# Editing a minibinder against an archaeal maturation protease

A proline in a loop of the target lay at the center of the binding site, with a leucine beside it and acidic side chains close by. The target was the nickel-type superoxide dismutase maturation protease from Archaea, possibly a single domain of it, and the binder was a helical miniprotein of 94 residues. All structures and binding outcomes here came from computation, and none was measured.

Target sequence: MVKVVINGDSMLPTLKPGDIIKFSVDKSLKEGDVVLAFHPLRENMKIVKRIKSIVKGRFFLEGDNPDPLASDDSHNFGTVSFDSIIGKMEHS

Starting binder: QSEREMLEAALPLVRDIVDALRRYSSPADIIRALRALRRKHAGVELQRSDGPHVISARGLLNKLIDYLERGMSPAAVLALVERIEERIEARLRQ

Backbone model:
Amino acid sequence: MVKVVINGDSMLPTLKPGDIIKFSVDKSLKEGDVVLAFHPLRENMKIVKRIKSIVKGRFFLEGDNPDPLASDDSHNFGTVSFDSIIGKMEHS
Amino acid sequence: QSEREMLEAALPLVRDIVDALRRYSSPADIIRALRALRRKHAGVELQRSDGPHVISARGLLNKLIDYLERGMSPAAVLALVERIEERIEARLRQ
């Protein structure tokens, strides 16, 4: 279990800045899951995004915020590996 | 690259996107125009709305193309890009 304080607008309106979100380290991942992941190109950076698709074991991540500048996501950095994903958001 | 230099390079990209969205009525024609902009503005970066990190011109254009392919109307996409243009112009006035 990993707790994260949300620090940006990328997941609006689903998650807002200041929200405390719990991520399970159980990596039974599917499309639609909100995940905590390592950024593939920026050292020591973690991101919170939604899995929009899974193709050949790789994950296309995207923020929920429709503002196209609200998040750095797979449109910019491409798909991420399974090993990049730390955990998935628990629904309460 | 300073923030001002980045904004100055980003403004022509965003204005070209607005122009494509206003010039063409069909999503297919708009997508074709947006794809061409990826080459024209290679190397341009934009600051994220909520932080210091950057998104490439290619990343922005890919996202807008994806929105259109998912069925977002050209008018809705235009509104999003017009807000980006306004934010850049406002920052350049500071």

Binder helices 3 and 4 surrounded target P68, while the loop before helix 3 reached target L69, D72 and N76. Each candidate was made from the baseline, the best design up to that point, and compared with it.

## A10G and I84V

Together, A10G and I84V improved predicted binding and entered the baseline. In helix 4, the smaller valine kept isoleucine's packing against target P68 and L69. Binder position 10, in helix 1, made no lasting target contact before or after, and neither edit could be credited alone.

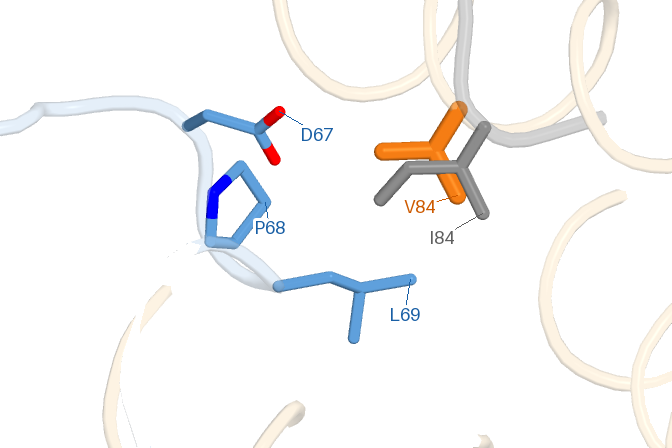
I84V beside target D67, P68 and L69, with the old side chain gray, the new one orange and target residues blue. Throughout, dashed lines are the polar contacts of just the one model drawn; the text goes by what most predictions agree on, which may be fewer bonds.

## R83K

R83K left predicted binding unchanged and was not kept. Neither side chain engaged the target from this helix 4 position, which probably explained the tolerance.

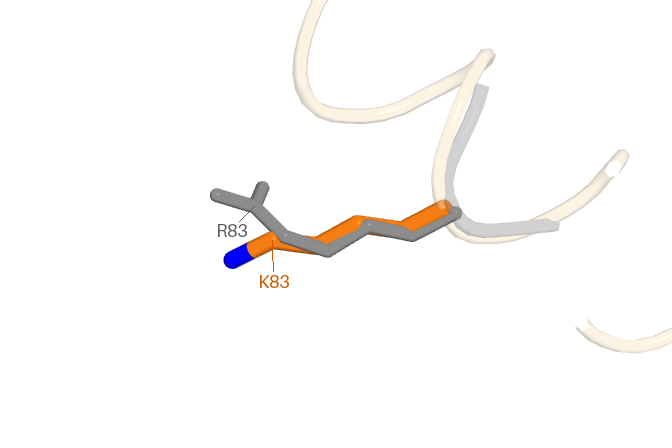
R83K, with no target residue near enough to draw.

## Y67K and R87N

Combining Y67K with R87N greatly reduced predicted binding. In helix 3, lysine preserved tyrosine's hydrogen bond to the backbone of target P66 but not its packing. In helix 4, asparagine gave up arginine's salt bridge to target D67. Either loss could have contributed.

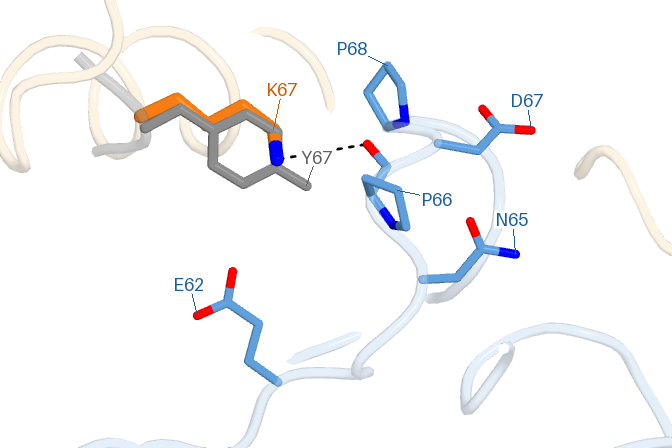
Y67K near target E62, N65, P66, D67 and P68.

## L80I and V84Y

The helix 4 edits L80I and V84Y were predicted to be very harmful. Binder residue 80 shifted from target P66 to P68, while residue 84 left P68 and retained only L69. The binder's S56 also lost its backbone hydrogen bond to target N76, suggesting a disturbance that spread to the loop.

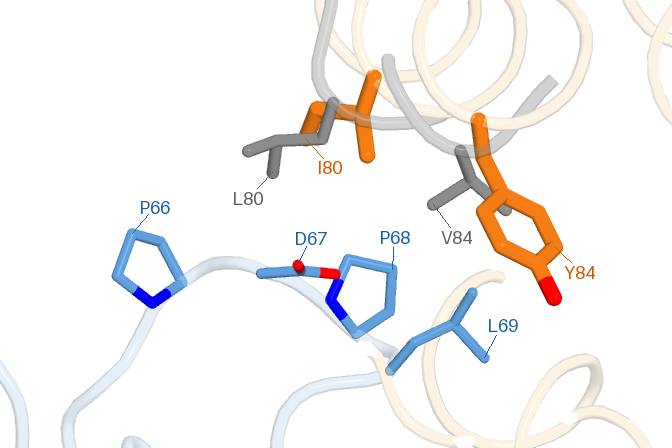
V84Y and L80I with target P66, D67, P68 and L69.

## Y67E

Y67E was predicted to be harmless, and the baseline stayed as it was. Glutamate lost the contacts with target P66 and brought a negative charge near target E62, so the contacts did not explain the tolerance. The tyrosine appeared dispensable, which cast suspicion on R87N in the earlier pair, although lysine might have carried its own cost.

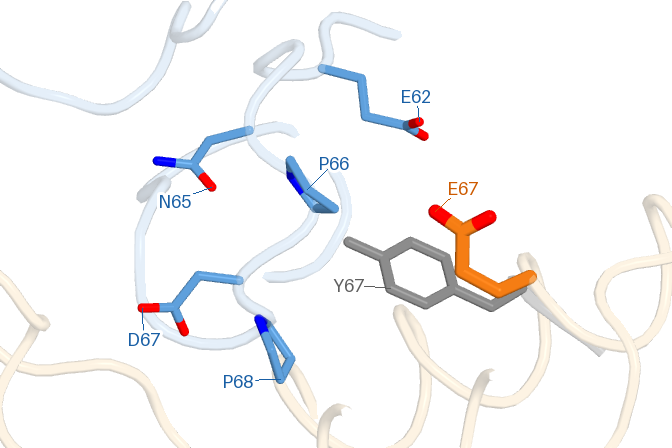
Y67E near target E62, N65, P66, D67 and P68.

## H53Y

With H53Y, predicted binding was unchanged, and histidine was retained. Both rings rested against target R42 and M45, so tyrosine seemed an adequate substitute in this version of the binder loop.

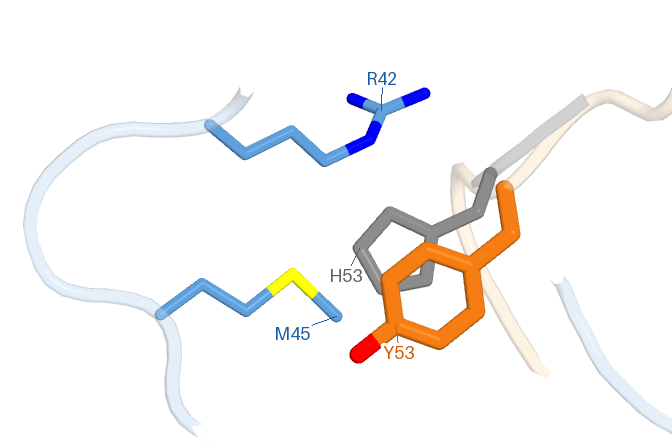
H53Y beside target R42 and M45.

## D66L and L80H

D66L with L80H sharply reduced predicted binding. In helix 3, leucine removed a like charge near target E62 and packed against target F60 and H75, but sacrificed the hydrogen bond to H75. Binder H80 still touched target P66, now with a more polar side chain. The missing bond or the poorer hydrophobic match may have outweighed any relief of repulsion.

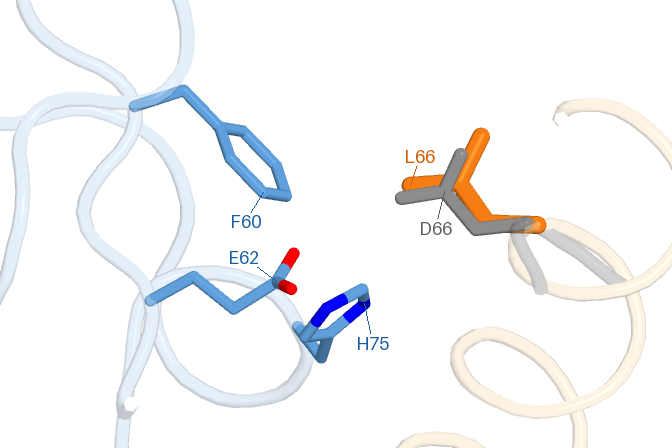
D66L among target F60, E62 and H75.

## V84Y and R87A

The candidate carrying V84Y and R87A had reduced predicted binding. Tyrosine kept the packing against target P68 and L69 and added hydrogen bonds to target D67 and the L69 backbone. Alanine abolished the salt bridge from position 87 to D67, though binder R48 formed one instead. The new bonds apparently failed to offset the missing arginine, the added bulk, or both.

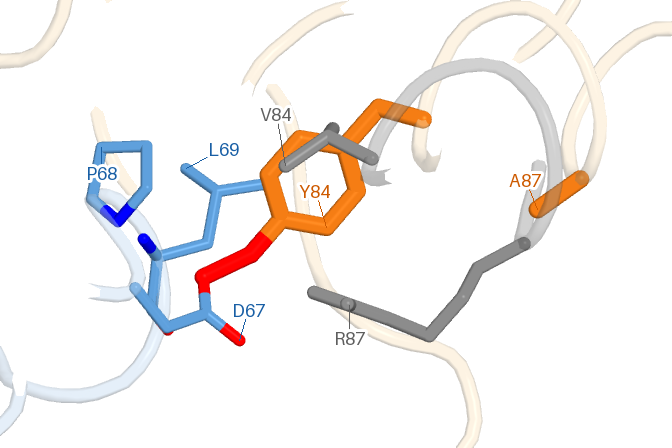
V84Y and R87A with target D67, P68 and L69.

## S49I

The loop edit S49I was predicted to be harmless but was not carried forward. Serine only grazed target L69, and isoleucine found no stable contact, so its extra hydrophobic surface probably went unused.

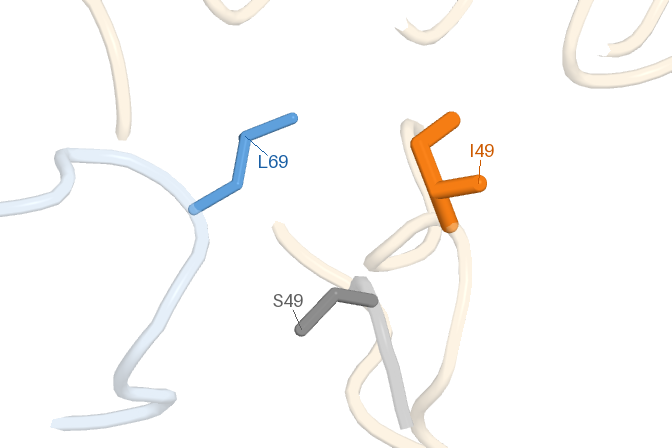
S49I near target L69.

## L60Y and K63R

L60Y and K63R, both in helix 3, greatly reduced predicted binding. Tyrosine extended leucine's packing from target P68 to L69. Arginine kept the salt bridge to target D73, but the hydrogen bonds moved from the backbone of target P68 and S71 to that of G63 and N65. Keeping the charge thus did not preserve the geometry, although either larger side chain could have been responsible.

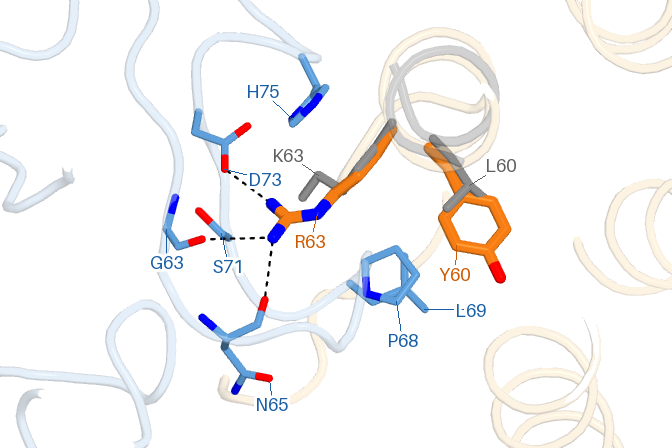
K63R and L60Y with target G63, N65, P68, L69, S71, D73 and H75.

## G59L and K63Y

Pairing G59L with K63Y was predicted to be strongly harmful. Leucine pressed against target H75 and N76, which glycine had only brushed. Tyrosine hydrogen-bonded to target S71 and D73 but could not replace lysine's salt bridge. Lost charge pairing and crowding along helix 3 were both plausible causes.

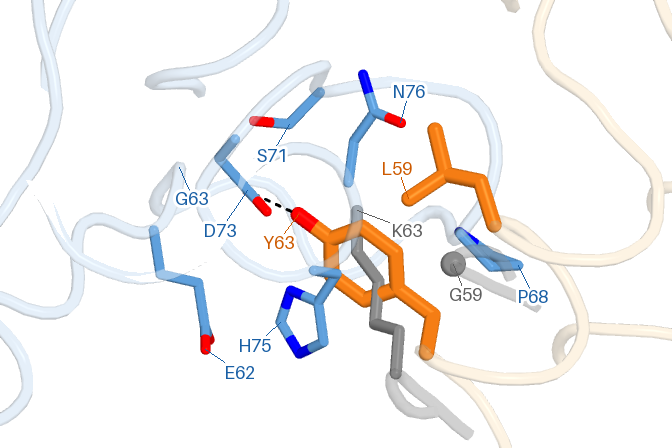
K63Y and G59L near target P68, S71, D73, H75 and N76.

## L46F and G51Q

The loop edits L46F and G51Q improved predicted binding and gave a new baseline. Phenylalanine offered target L69 a broader surface than leucine had, and glutamine lightly touched target G8, where glycine had made no lasting contact. Nearby, binder R48 gained a salt bridge to target D9, binder P52 met target M45, and binder H53 traded target R42 for D72.

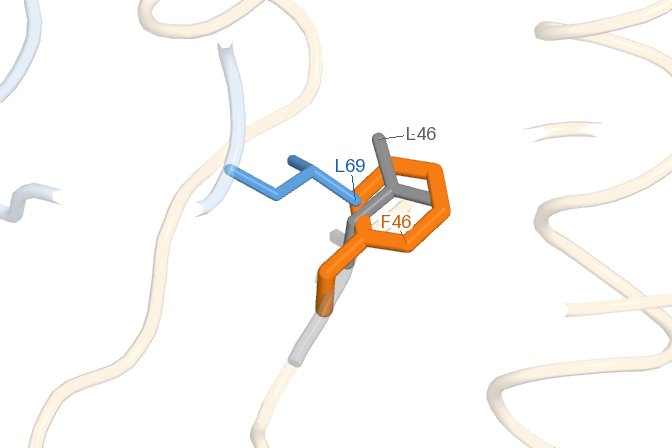
L46F beside target L69.

## Q51S

Q51S was predicted to be helpful and joined the baseline. Serine gave up the faint contact with target G8 and made no steady one of its own, but binder H53 gained a hydrogen bond to target D72. The benefit may therefore have come indirectly, through the shape of the loop.

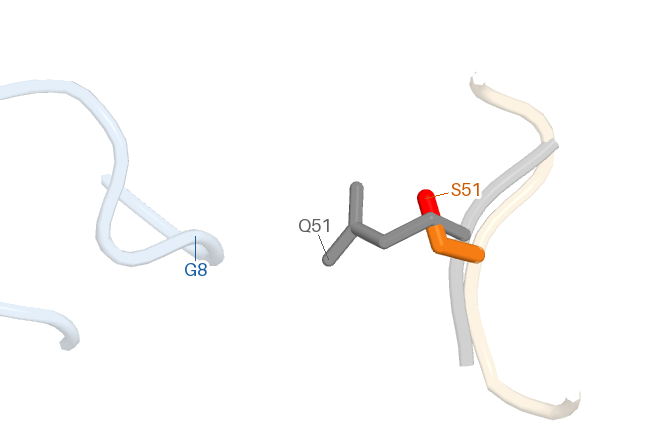
Q51S near target G8.

## L21F and H53F

With L21F and H53F, predicted binding was greatly reduced. Binder F53 still lay against target D72 but could not hydrogen-bond to it, and its contact with target M45 disappeared. These losses offered a likely explanation, although L21F, away from the interface in helix 1, might have strained the binder's fold.

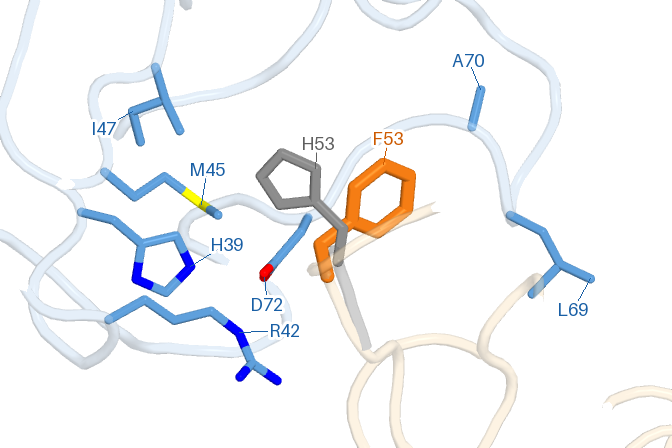
H53F among target H39, R42, M45, I47, L69, A70 and D72.

## F46L

The reversal F46L reduced predicted binding. Leucine still reached target L69, but the binder loop lost its packing against target M45, and binder H53 lost its hydrogen bond to target D72. This single edit isolated a contribution from phenylalanine, whose ring perhaps helped to position the whole loop.

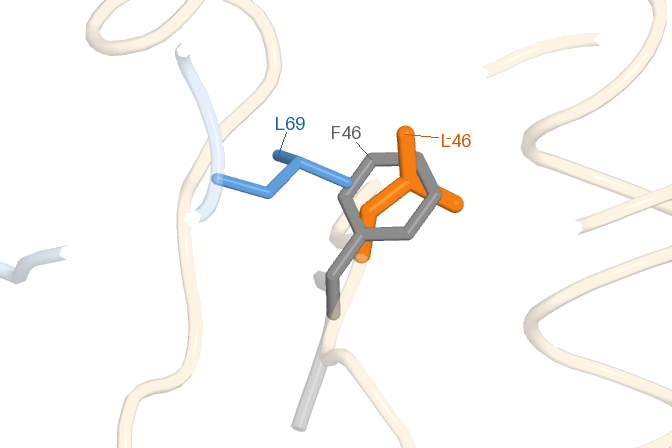
F46L beside target L69.

## I55D

I55D was predicted to be very harmful. Isoleucine had packed from the binder loop against target L69 and D72. Aspartate gained a salt bridge to target R42 and a hydrogen bond to target N76, but left L69 and set a negative charge beside D72. New polar contacts apparently could not repay the lost packing and added repulsion.

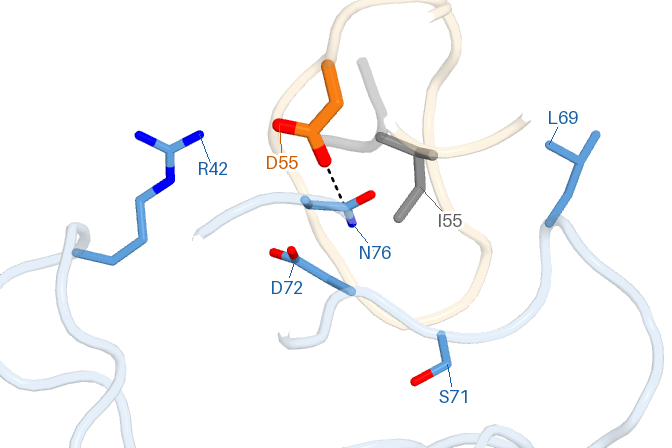
I55D with target R42, L69, S71, D72 and N76.

## I55W and Y67S

Introducing I55W and Y67S reduced predicted binding by a large margin. Tryptophan lay against target S71, D72 and N76 but missed L69, while serine exchanged target P66 for P68. Both replacements of binder I55 had now lost L69, suggesting that shape mattered as well as hydrophobicity, though Y67S may have shared the cost.

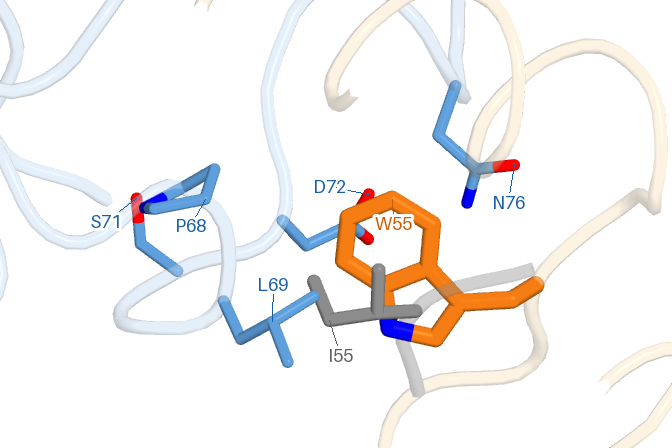
I55W with target P68, L69, S71, D72 and N76.

## F46W and N62H

F46W together with N62H was predicted to be harmful. Tryptophan maintained the contact with target L69. In helix 3, histidine turned a glancing contact with target H75 into packing against F60 and H75 and a hydrogen bond to the H75 backbone. These richer contacts did not account for the outcome.

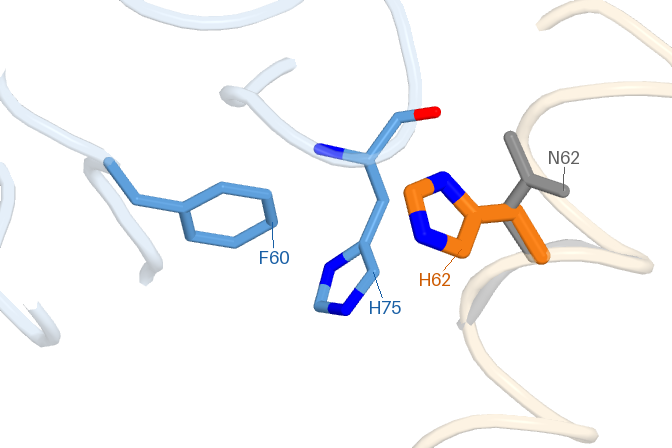
N62H near target F60 and H75.

## L64F and R87K

L64F and R87K greatly reduced predicted binding. Phenylalanine in helix 3 still met target P68, and lysine still paired with target D67, but binder Y67 lost its hold on target P66. Since a similar loss had been tolerated with Y67E, crowding at P68 or a poorer salt bridge seemed more likely causes.

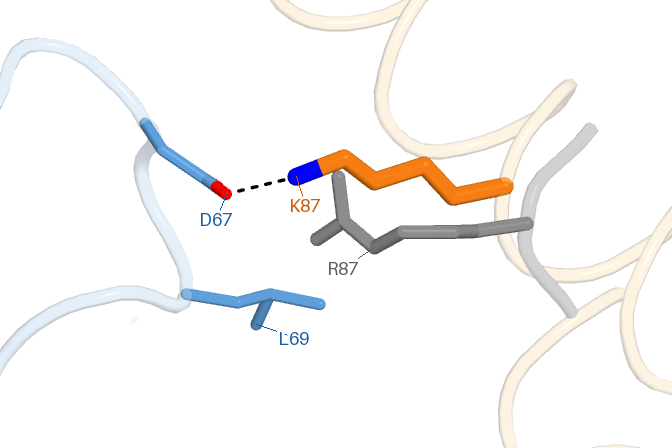
R87K near target D67 and L69.

## What the target wants from a binder

The best design was the baseline reached with Q51S. It differed from the start by A10G, L46F, G51S and I84V, its predicted binding was greatly improved, and its interface was modelled with confidence.

Final binder: QSEREMLEAGLPLVRDIVDALRRYSSPADIIRALRALRRKHAGVEFQRSDSPHVISARGLLNKLIDYLERGMSPAAVLALVERVEERIEARLRQ

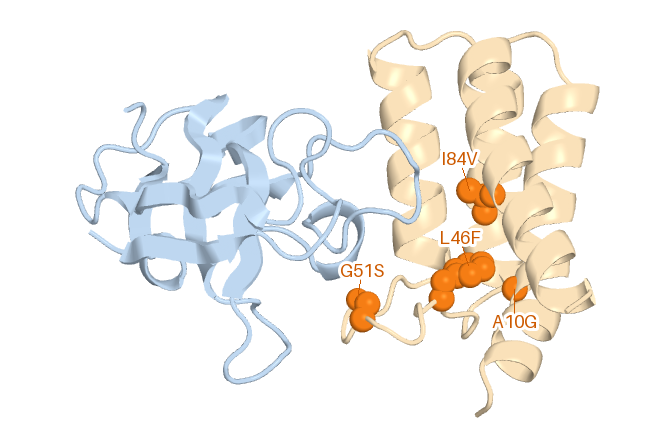
The final complex, with the target pale blue, the binder pale orange and side chains that differ from the start as orange spheres.

The predictions favored a closely fitted hydrophobic surface around target P68 and L69, supplied by binder F46, I55, L60, L64 and V84. Single edits supported phenylalanine over leucine at 46 and isoleucine over aspartate at 55. In the same loop, serine was favored over glutamine at 51, alongside a histidine at 53 that could hydrogen-bond to target D72.

Around this core, the favored designs paired binder K63, R70 and R87 with target D73, E62 and D67, respectively. They also kept hydrogen bonds from binder S56 to target N76 and from binder D66 to target H75, with binder L80 against target P66. Binder positions 49, 67 and 83 each tolerated a single substitution.

The predictions argued against a negative charge at binder position 55. Less directly, because the edits came in pairs, they disfavored replacing K63, D66, L80 or R87 and placing large rings at 55, 60, 64 or 84, even where the new side chain added contacts.